Q: What surface does this 82-residue minibinder cover on its target, a heme-binding protein from Bacteroidota?

Target: MLLKKFSISLALAKQIAEKAEAEAVKQNLAVCIAVVNDAGRLVYFLKMDDSTNASGDIAIAKAQHAVNYRRDTRYHEEFLKQGQLRVLALPNTLSIEGGVQLVYDSKLIGAIGVSGAAAADDGRIATAGATFLSAIKGKE

Starting binder: MSDKSLALLQAFQMSKNDKEFAAAFKQFAKQFIESDDGDIDVLQAALDFVESRKKQGLIDSDYYKLAKIILRALIKKKAKKQ

This is the structural model for those sequences.
């Protein structure tokens, strides 16, 4: 038997990244934005001109964390803040806010990762991108 | 003070960029999680180093926050056992 899976397209990834970029611009912040598919492979990346080079790698890692663990990166950040240090034994994580799952019709189709501002701002920017999926779902 | 925890602190303090910092910090933190055999003063020195690097602009804010969260949790856990 075969599995049916939804995976984010390039076109949708671009639209999500543009919504996140618009939020960053509105807040006068410079970030990197990465969108990965359901397998954690990079589909789309943008770097705002004033963002740091390290933010690119971190944005990708946050997106990969979110899709691979099926939890926003903030989830694991909270566990570390509570002293649950076994989170550090989990492979390939970046447990700081800014990685957000992309869910369509209850299916994980990818993730968005944002880095370059404060973690809470990164999270807000990522969520602005992810909210685009809710708008599409409401029109279908 | 164990020689292993000091050696890992020294390696962590010698990191030159964000990639070296992340790798060295992971090994340093792992020692305290797995062995429970480090000195709280070593953890405090690591925290002071991380704070100094942030003030100098030599560490990305996400790596700084992650290291600080982990170090504070390790210090708190170690203090309860003493």
């Amino acid at each position: 038997m075969l599995l049916k899976k939804f995976s984010i397209s390039l076109a949708l990834a671009k639209q999500i990244a543009e919504k996140a970029e618009a939020e960053a611009v509105k807040q006068n912040l410079a970030v990197c934005i990465a969108v990965v598919n359901d397998a954690g492979r990079l589909v789309y990346f943008l770097k705002m001109d004033d963002s740091t080079n390290a933010s690119g790698d971190i944005a990708i890692a946050k997106a990969q964390h979110a899709v691979n663990y099926r939890r926003d990166t903030r989830y694991h950040e909270e566990f570390l803040k509570q002293g649950q240090l076994r989170v550090l034994a989990l492979p390939n994580t970046l447990s700081i806010e800014g990685g957000v799952q992309l869910v369509y019709d209850s299916k994980l189709i990818g993730a968005i990762g944002v880095s370059g501002a404060a973690a809470a701002d990164d999270g807000r920017i990522a969520t602005a991108g992810a909210t685009f999926l809710s708008a599409i779902k409401g029109k279908e | 003070m164990s020689d292993k925890s000091l050696a890992l602190l020294q390696a962590f303090q010698m990191s030159k960029n964000d990639k070296e910092f992340a790798a060295a910090f992971k090994q340093f933190a792992k020692q305290f999680i797995e062995s429970d055999d480090g000195d709280i003063d070593v953890l405090q020195a690591a925290l002071d180093f991380v704070e100094s690097r942030k003030k100098q602009g030599l560490i990305d804010s996400d790596y700084y926050k992650l290291a600080k969260i982990i170090l504070r949790a390790l210090i708190k856990k170690k203090a309860k056992k003493q």

A: A largely hydrophobic patch of helices and loops, including target A54, I58, L80, L85, L88 and I96, with charged K62, E77, K81 and D122 alongside. The binder covers it mainly with helix 4 and the preceding loop. All complexes here are models, and all outcomes are predictions from them, not measurements.

Q: With the starting design as the incumbent, how does D60T+I69W fare? Binder D60, in the loop, rests on target A54 and I58; I69, in helix 4, lies against target E77, L80 and K81.

A: The modelled interaction gets weaker, and the mutant has no reliable placement. Tryptophan may be too bulky at 69, though either mutation could be responsible.

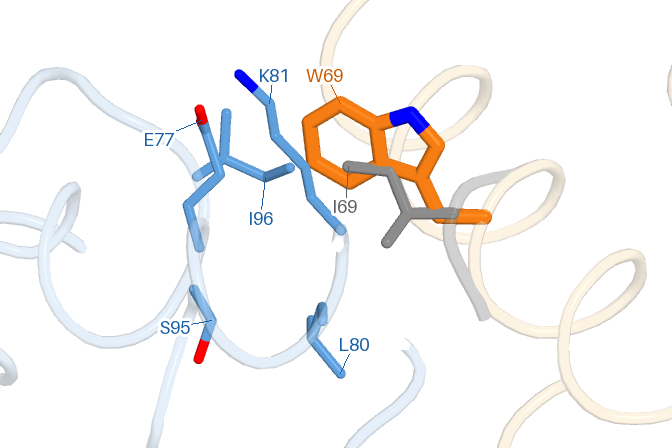
I69W near target E77, L80 and K81, with the old side chain gray, the new one orange and target residues blue. Each close-up shows one of several predicted models, with close polar atoms joined by dashes; only those that persist from model to model count as bonds in the text.

Q: And K19R+L66I? Binder K19, in helix 2, has no lasting target contact, while L66 in helix 4 touches target I96.

A: This is a poorer predicted binder, with no dependable pose. Isoleucine branches next to the backbone and may fit against I96 less well, but K19R cannot be excluded.

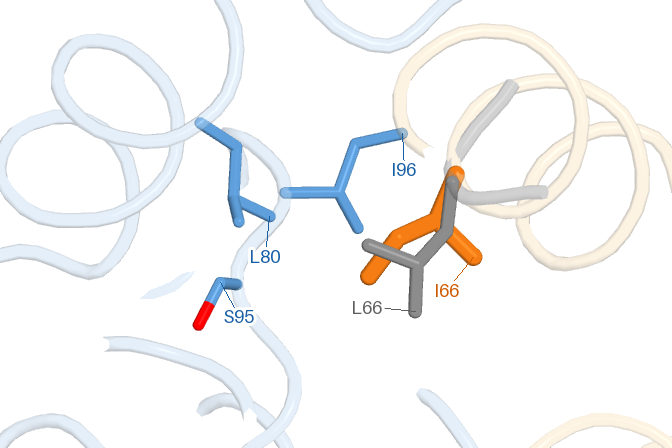
L66I beside target L80, S95 and I96.

Q: What about A79K, at a helix 4 position with no steady hold on the target?

A: The calculation is essentially indifferent. The lysine finds no steady partner either, which probably explains why.

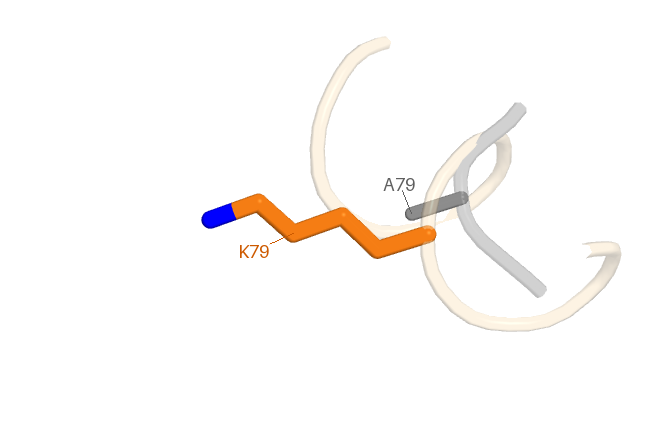
A79K, with no target residue near enough to draw.

Q: K19R+D62H? Binder K19 is off the interface. D62, in helix 4, forms a salt bridge with target K62, hydrogen-bonds to S115 and touches I58 and I96, near the like-charged D122.

A: It is strongly disfavored by the calculation, and no trustworthy pose emerges. Histidine lacks the negative charge that pairs with target K62, a likely cost, although it is not tested alone.

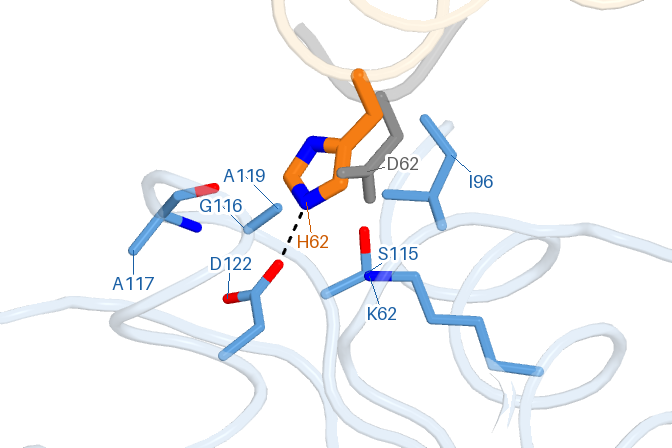
D62H among target K62, S115 and D122.

Q: How about D60P+L74I? Binder D60 meets target A54 and I58, and L74 in helix 4 leans on target L85.

A: Predicted binding is about unchanged, so the incumbent stays. Proline keeps the A54 and I58 contacts, while isoleucine only grazes L85. The aspartate's charge appears dispensable at 60.

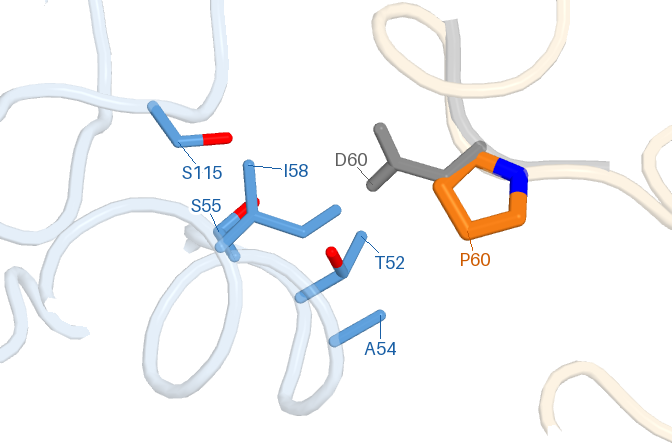
D60P next to target A54, S55 and I58.

Q: What does Y63L+L74W do? Binder Y63, in helix 4, lies on target I58, and L74 on target L85.

A: The mutant is inferior by the score, and its placement is uncertain. Leucine may cover I58 less well than a ring does, or tryptophan may crowd L85.

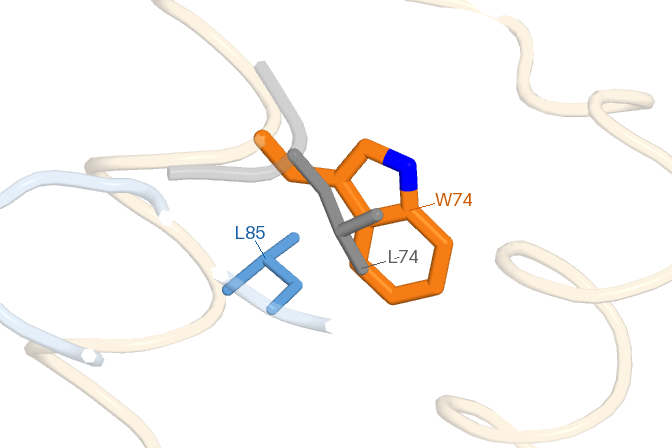
L74W beside target L85.

Q: S61Y+L66T? Binder S61, in helix 4, just brushes target A117, and L66 contacts target I96.

A: The pair is expected to reduce affinity sharply, and it yields no convincing pose. Threonine is smaller and more polar than leucine, plausibly a poor partner for I96. The tyrosine's share is unknown.

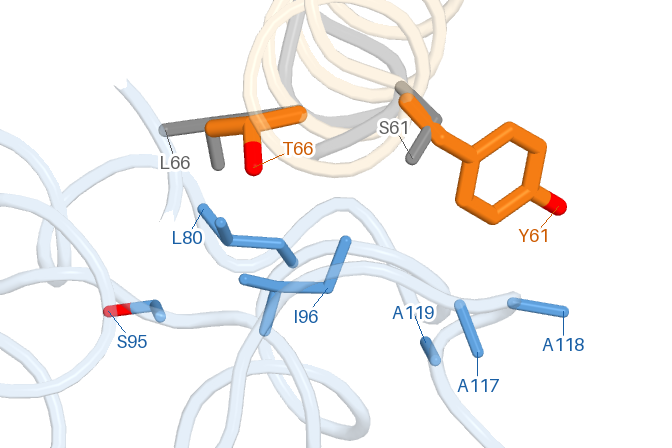
S61Y+L66T near target I96, A117 and A119.

Q: And Y63M alone, replacing the ring that sits on target I58?

A: The modelled interaction gets weaker, without a settled pose. Methionine is hydrophobic too, so the tyrosine's flat shape or hydroxyl probably matters. That also fits the mutant containing Y63L.

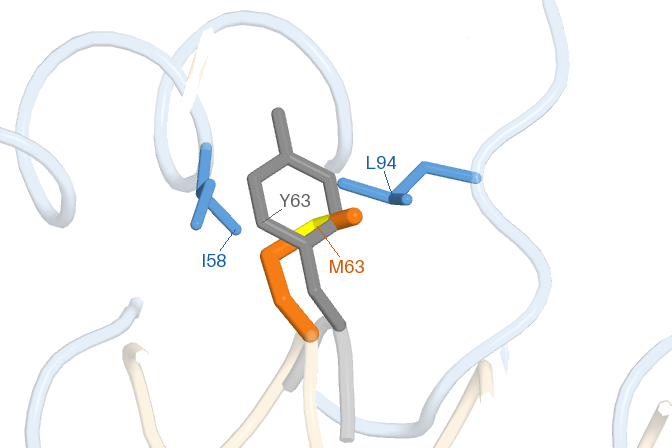
Y63M by target I58 and L94.

Q: What happens with I69V+A73K? Binder I69 touches target E77, L80 and K81; A73, a turn further along, touches target L85.

A: This is a far poorer predicted binder, with no reliable arrangement. Valine shortens the reach at 69, and lysine brings a charge toward hydrophobic L85. Either could hurt.

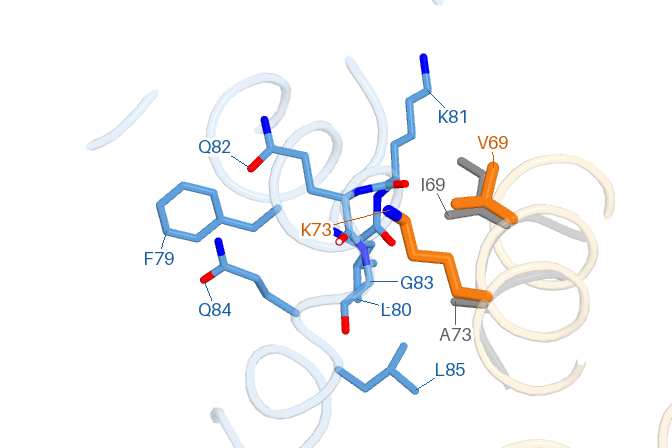
I69V+A73K laid onto the earlier design's pose, near target L80, K81 and L85.

Q: What of I69T by itself, at that same contact with target E77, L80 and K81?

A: It is disfavored by the calculation, leaving the pose in doubt. Threonine keeps the branching but is shorter and polar, suggesting that L80 and the nonpolar stems of E77 and K81 prefer a longer hydrocarbon.

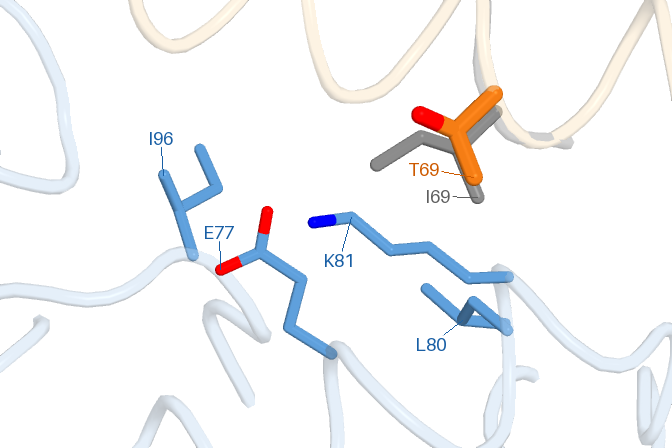
I69T facing target E77, L80 and K81.

Q: D18H+I69M? Binder D18, in helix 2, skims target A54, while I69 nestles against target E77, L80 and K81.

A: It is about level by the score and is not kept. Histidine contacts target A54 and D57, hydrogen-bonding to the latter; methionine retains E77 and L80 but loses K81. Both may be tolerated, or a gain may offset a loss.

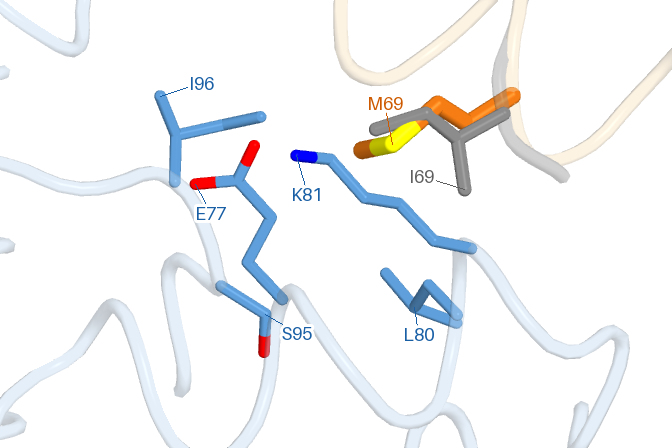
I69M near target E77, L80 and K81.

Q: How does D62W+L74I come out? Binder D62 has the salt bridge to target K62 and the hydrogen bond to S115, and L74 touches target L85.

A: The modelled interaction gets much weaker, with no credible pose. Since L74I appears in an earlier neutral mutant, suspicion falls on tryptophan, which adds bulk and, like histidine, cannot supply the salt bridge.

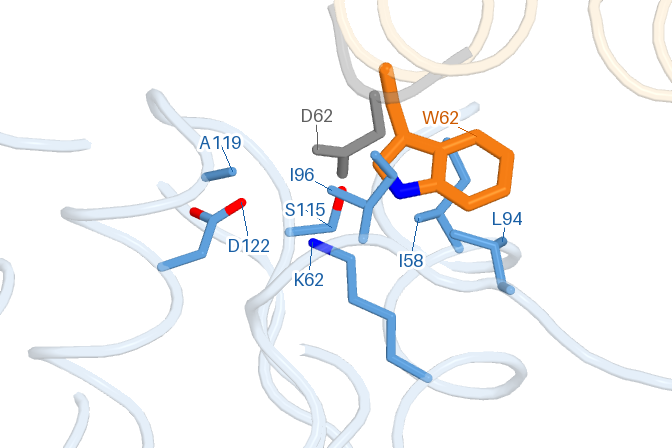
D62W laid onto the earlier design's pose, among target I58, K62 and S115.

Q: K65M+I70W? Both are in binder helix 4, with K65 along target I96 and A119, and I70 against target L88.

A: Together they are expected to reduce affinity, and the placement becomes unreliable. The lost charge or the large ring's crowding of L88 could explain it.

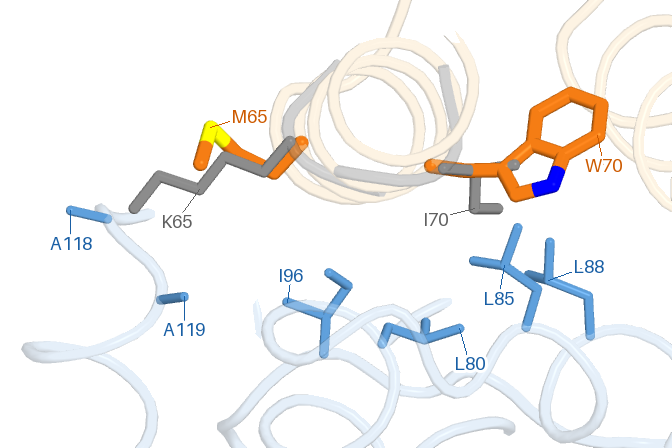
K65M+I70W near target L88, I96 and A119.

Q: And D60H, where the binder loop rests on target A54 and I58?

A: This is a far better predicted binder and becomes the incumbent. Histidine keeps both contacts and adds a hydrogen bond to target S55. A ring that can both pack and hydrogen-bond seems to suit this spot, whereas the proline mutant, which only packs here, shows no gain.

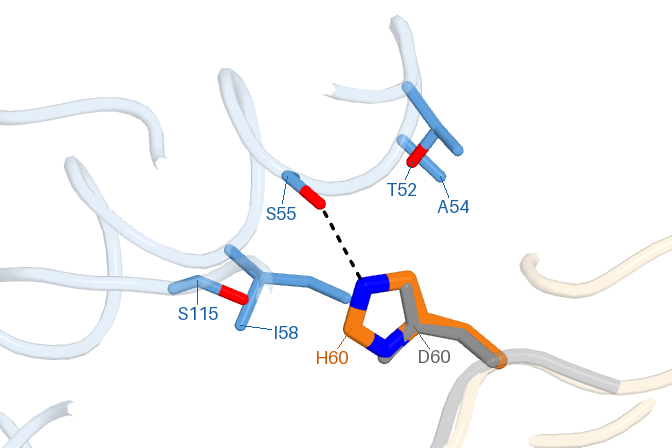
D60H beside target A54, S55 and I58.

Q: On that background, what does K65Y+I69A do? Binder K65 touches target I96 and A119 and now forms a salt bridge with E77, close to the like-charged K81. I69 still meets target E77, L80 and K81.

A: It is far inferior by the score, with no dependable pose. Tyrosine cannot make that salt bridge, and alanine removes most of the side chain at 69. Both losses may contribute.

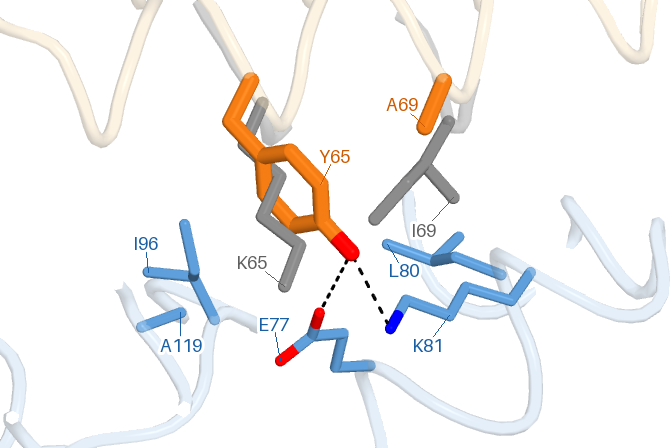
K65Y+I69A near target E77, L80, K81 and I96.

Q: S61R+I70V? Binder S61 hardly reaches target A117, and I70 now lies against target L80 and L88.

A: The calculation favors it, so both mutations join D60H in the incumbent. Arginine packs against A117 and hydrogen-bonds to the backbone of target G116. Valine keeps L80 and L88, and binder K26 and L66 gain contact with L88. Arginine's reach or closer seating around the smaller valine may help, but their effects cannot be separated.

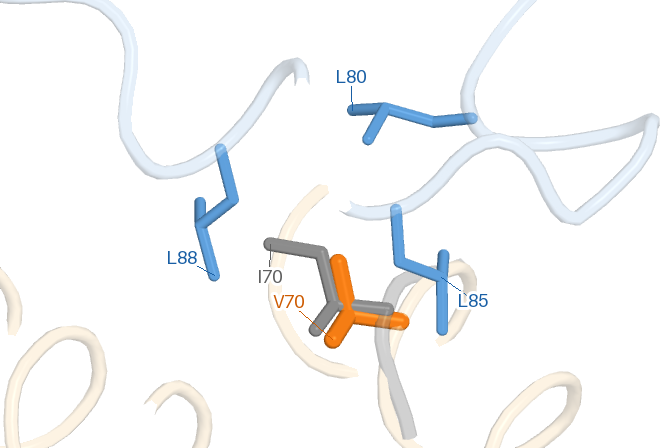
I70V among target L80, L85 and L88.

Q: What about V42A+A73V? Binder V42, in helix 3, has no persistent target contact, while A73 touches target L85.

A: The pair is expected to enhance affinity and is carried forward. A42 stays off the interface, V73 sits on L85, and binder K77 gains contact with target G83. Valine may cover L85 more fully without the charge that lysine brings, though V42A could act indirectly.

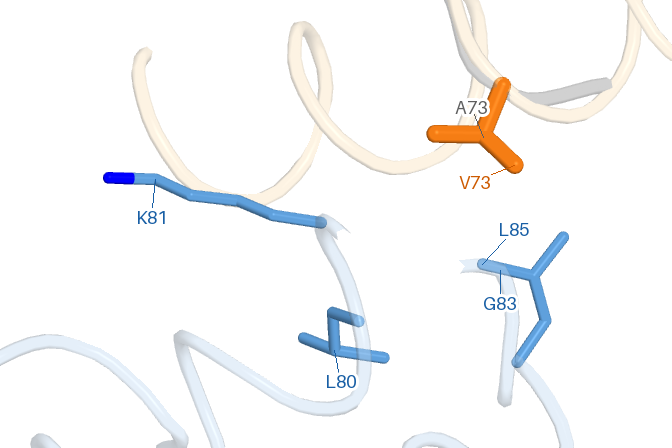
A73V near target G83 and L85.

Q: Which design is best overall?

A: The one combining V42A+D60H+S61R+I70V+A73V, a far better predicted binder than the start, with a confidently modelled interface.

Its sequence: MSDKSLALLQAFQMSKNDKEFAAAFKQFAKQFIESDDGDIDALQAALDFVESRKKQGLIHRDYYKLAKIVLRVLIKKKAKKQ

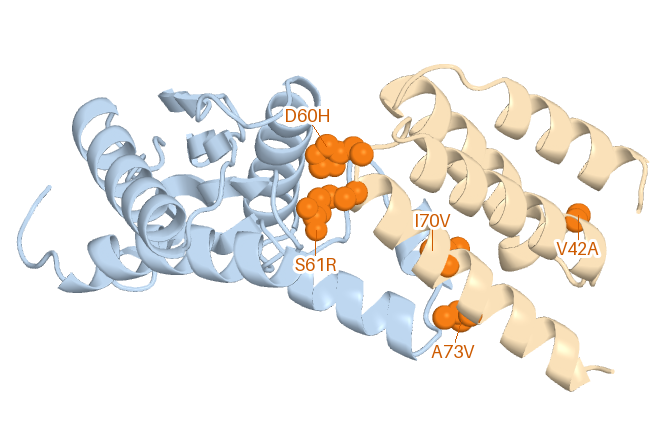
The final complex, with the target pale blue, the binder pale orange and side chains that differ from the start as orange spheres.

Q: What does this target want from a binder?

A: The predictions favor a hydrophobic helix face with well-placed polar partners. Binder H60 has the clearest support, covering target A54 and I58 while hydrogen-bonding to S55. They also favor an acid at binder 62 for target K62 and S115, and tyrosine at 63 for target I58 and L94. Binder K65 pairs with target E77. R61 rests on target A117, although its hydrogen bond to G116 is absent from the final model, where binder K77 bonds to the backbone of target G83.

Over target L80, L85, L88 and I96, the calculation prefers moderately sized aliphatic groups: binder L66, I69 (or perhaps methionine), V70, V73 and L74, supported by I33 from helix 2. It argues against replacing D62 or Y63, short or polar residues at 66 and 69, lysine at 73, and tryptophan along this face. Apart from Y63M and I69T, those warnings rest on paired mutations and are less certain.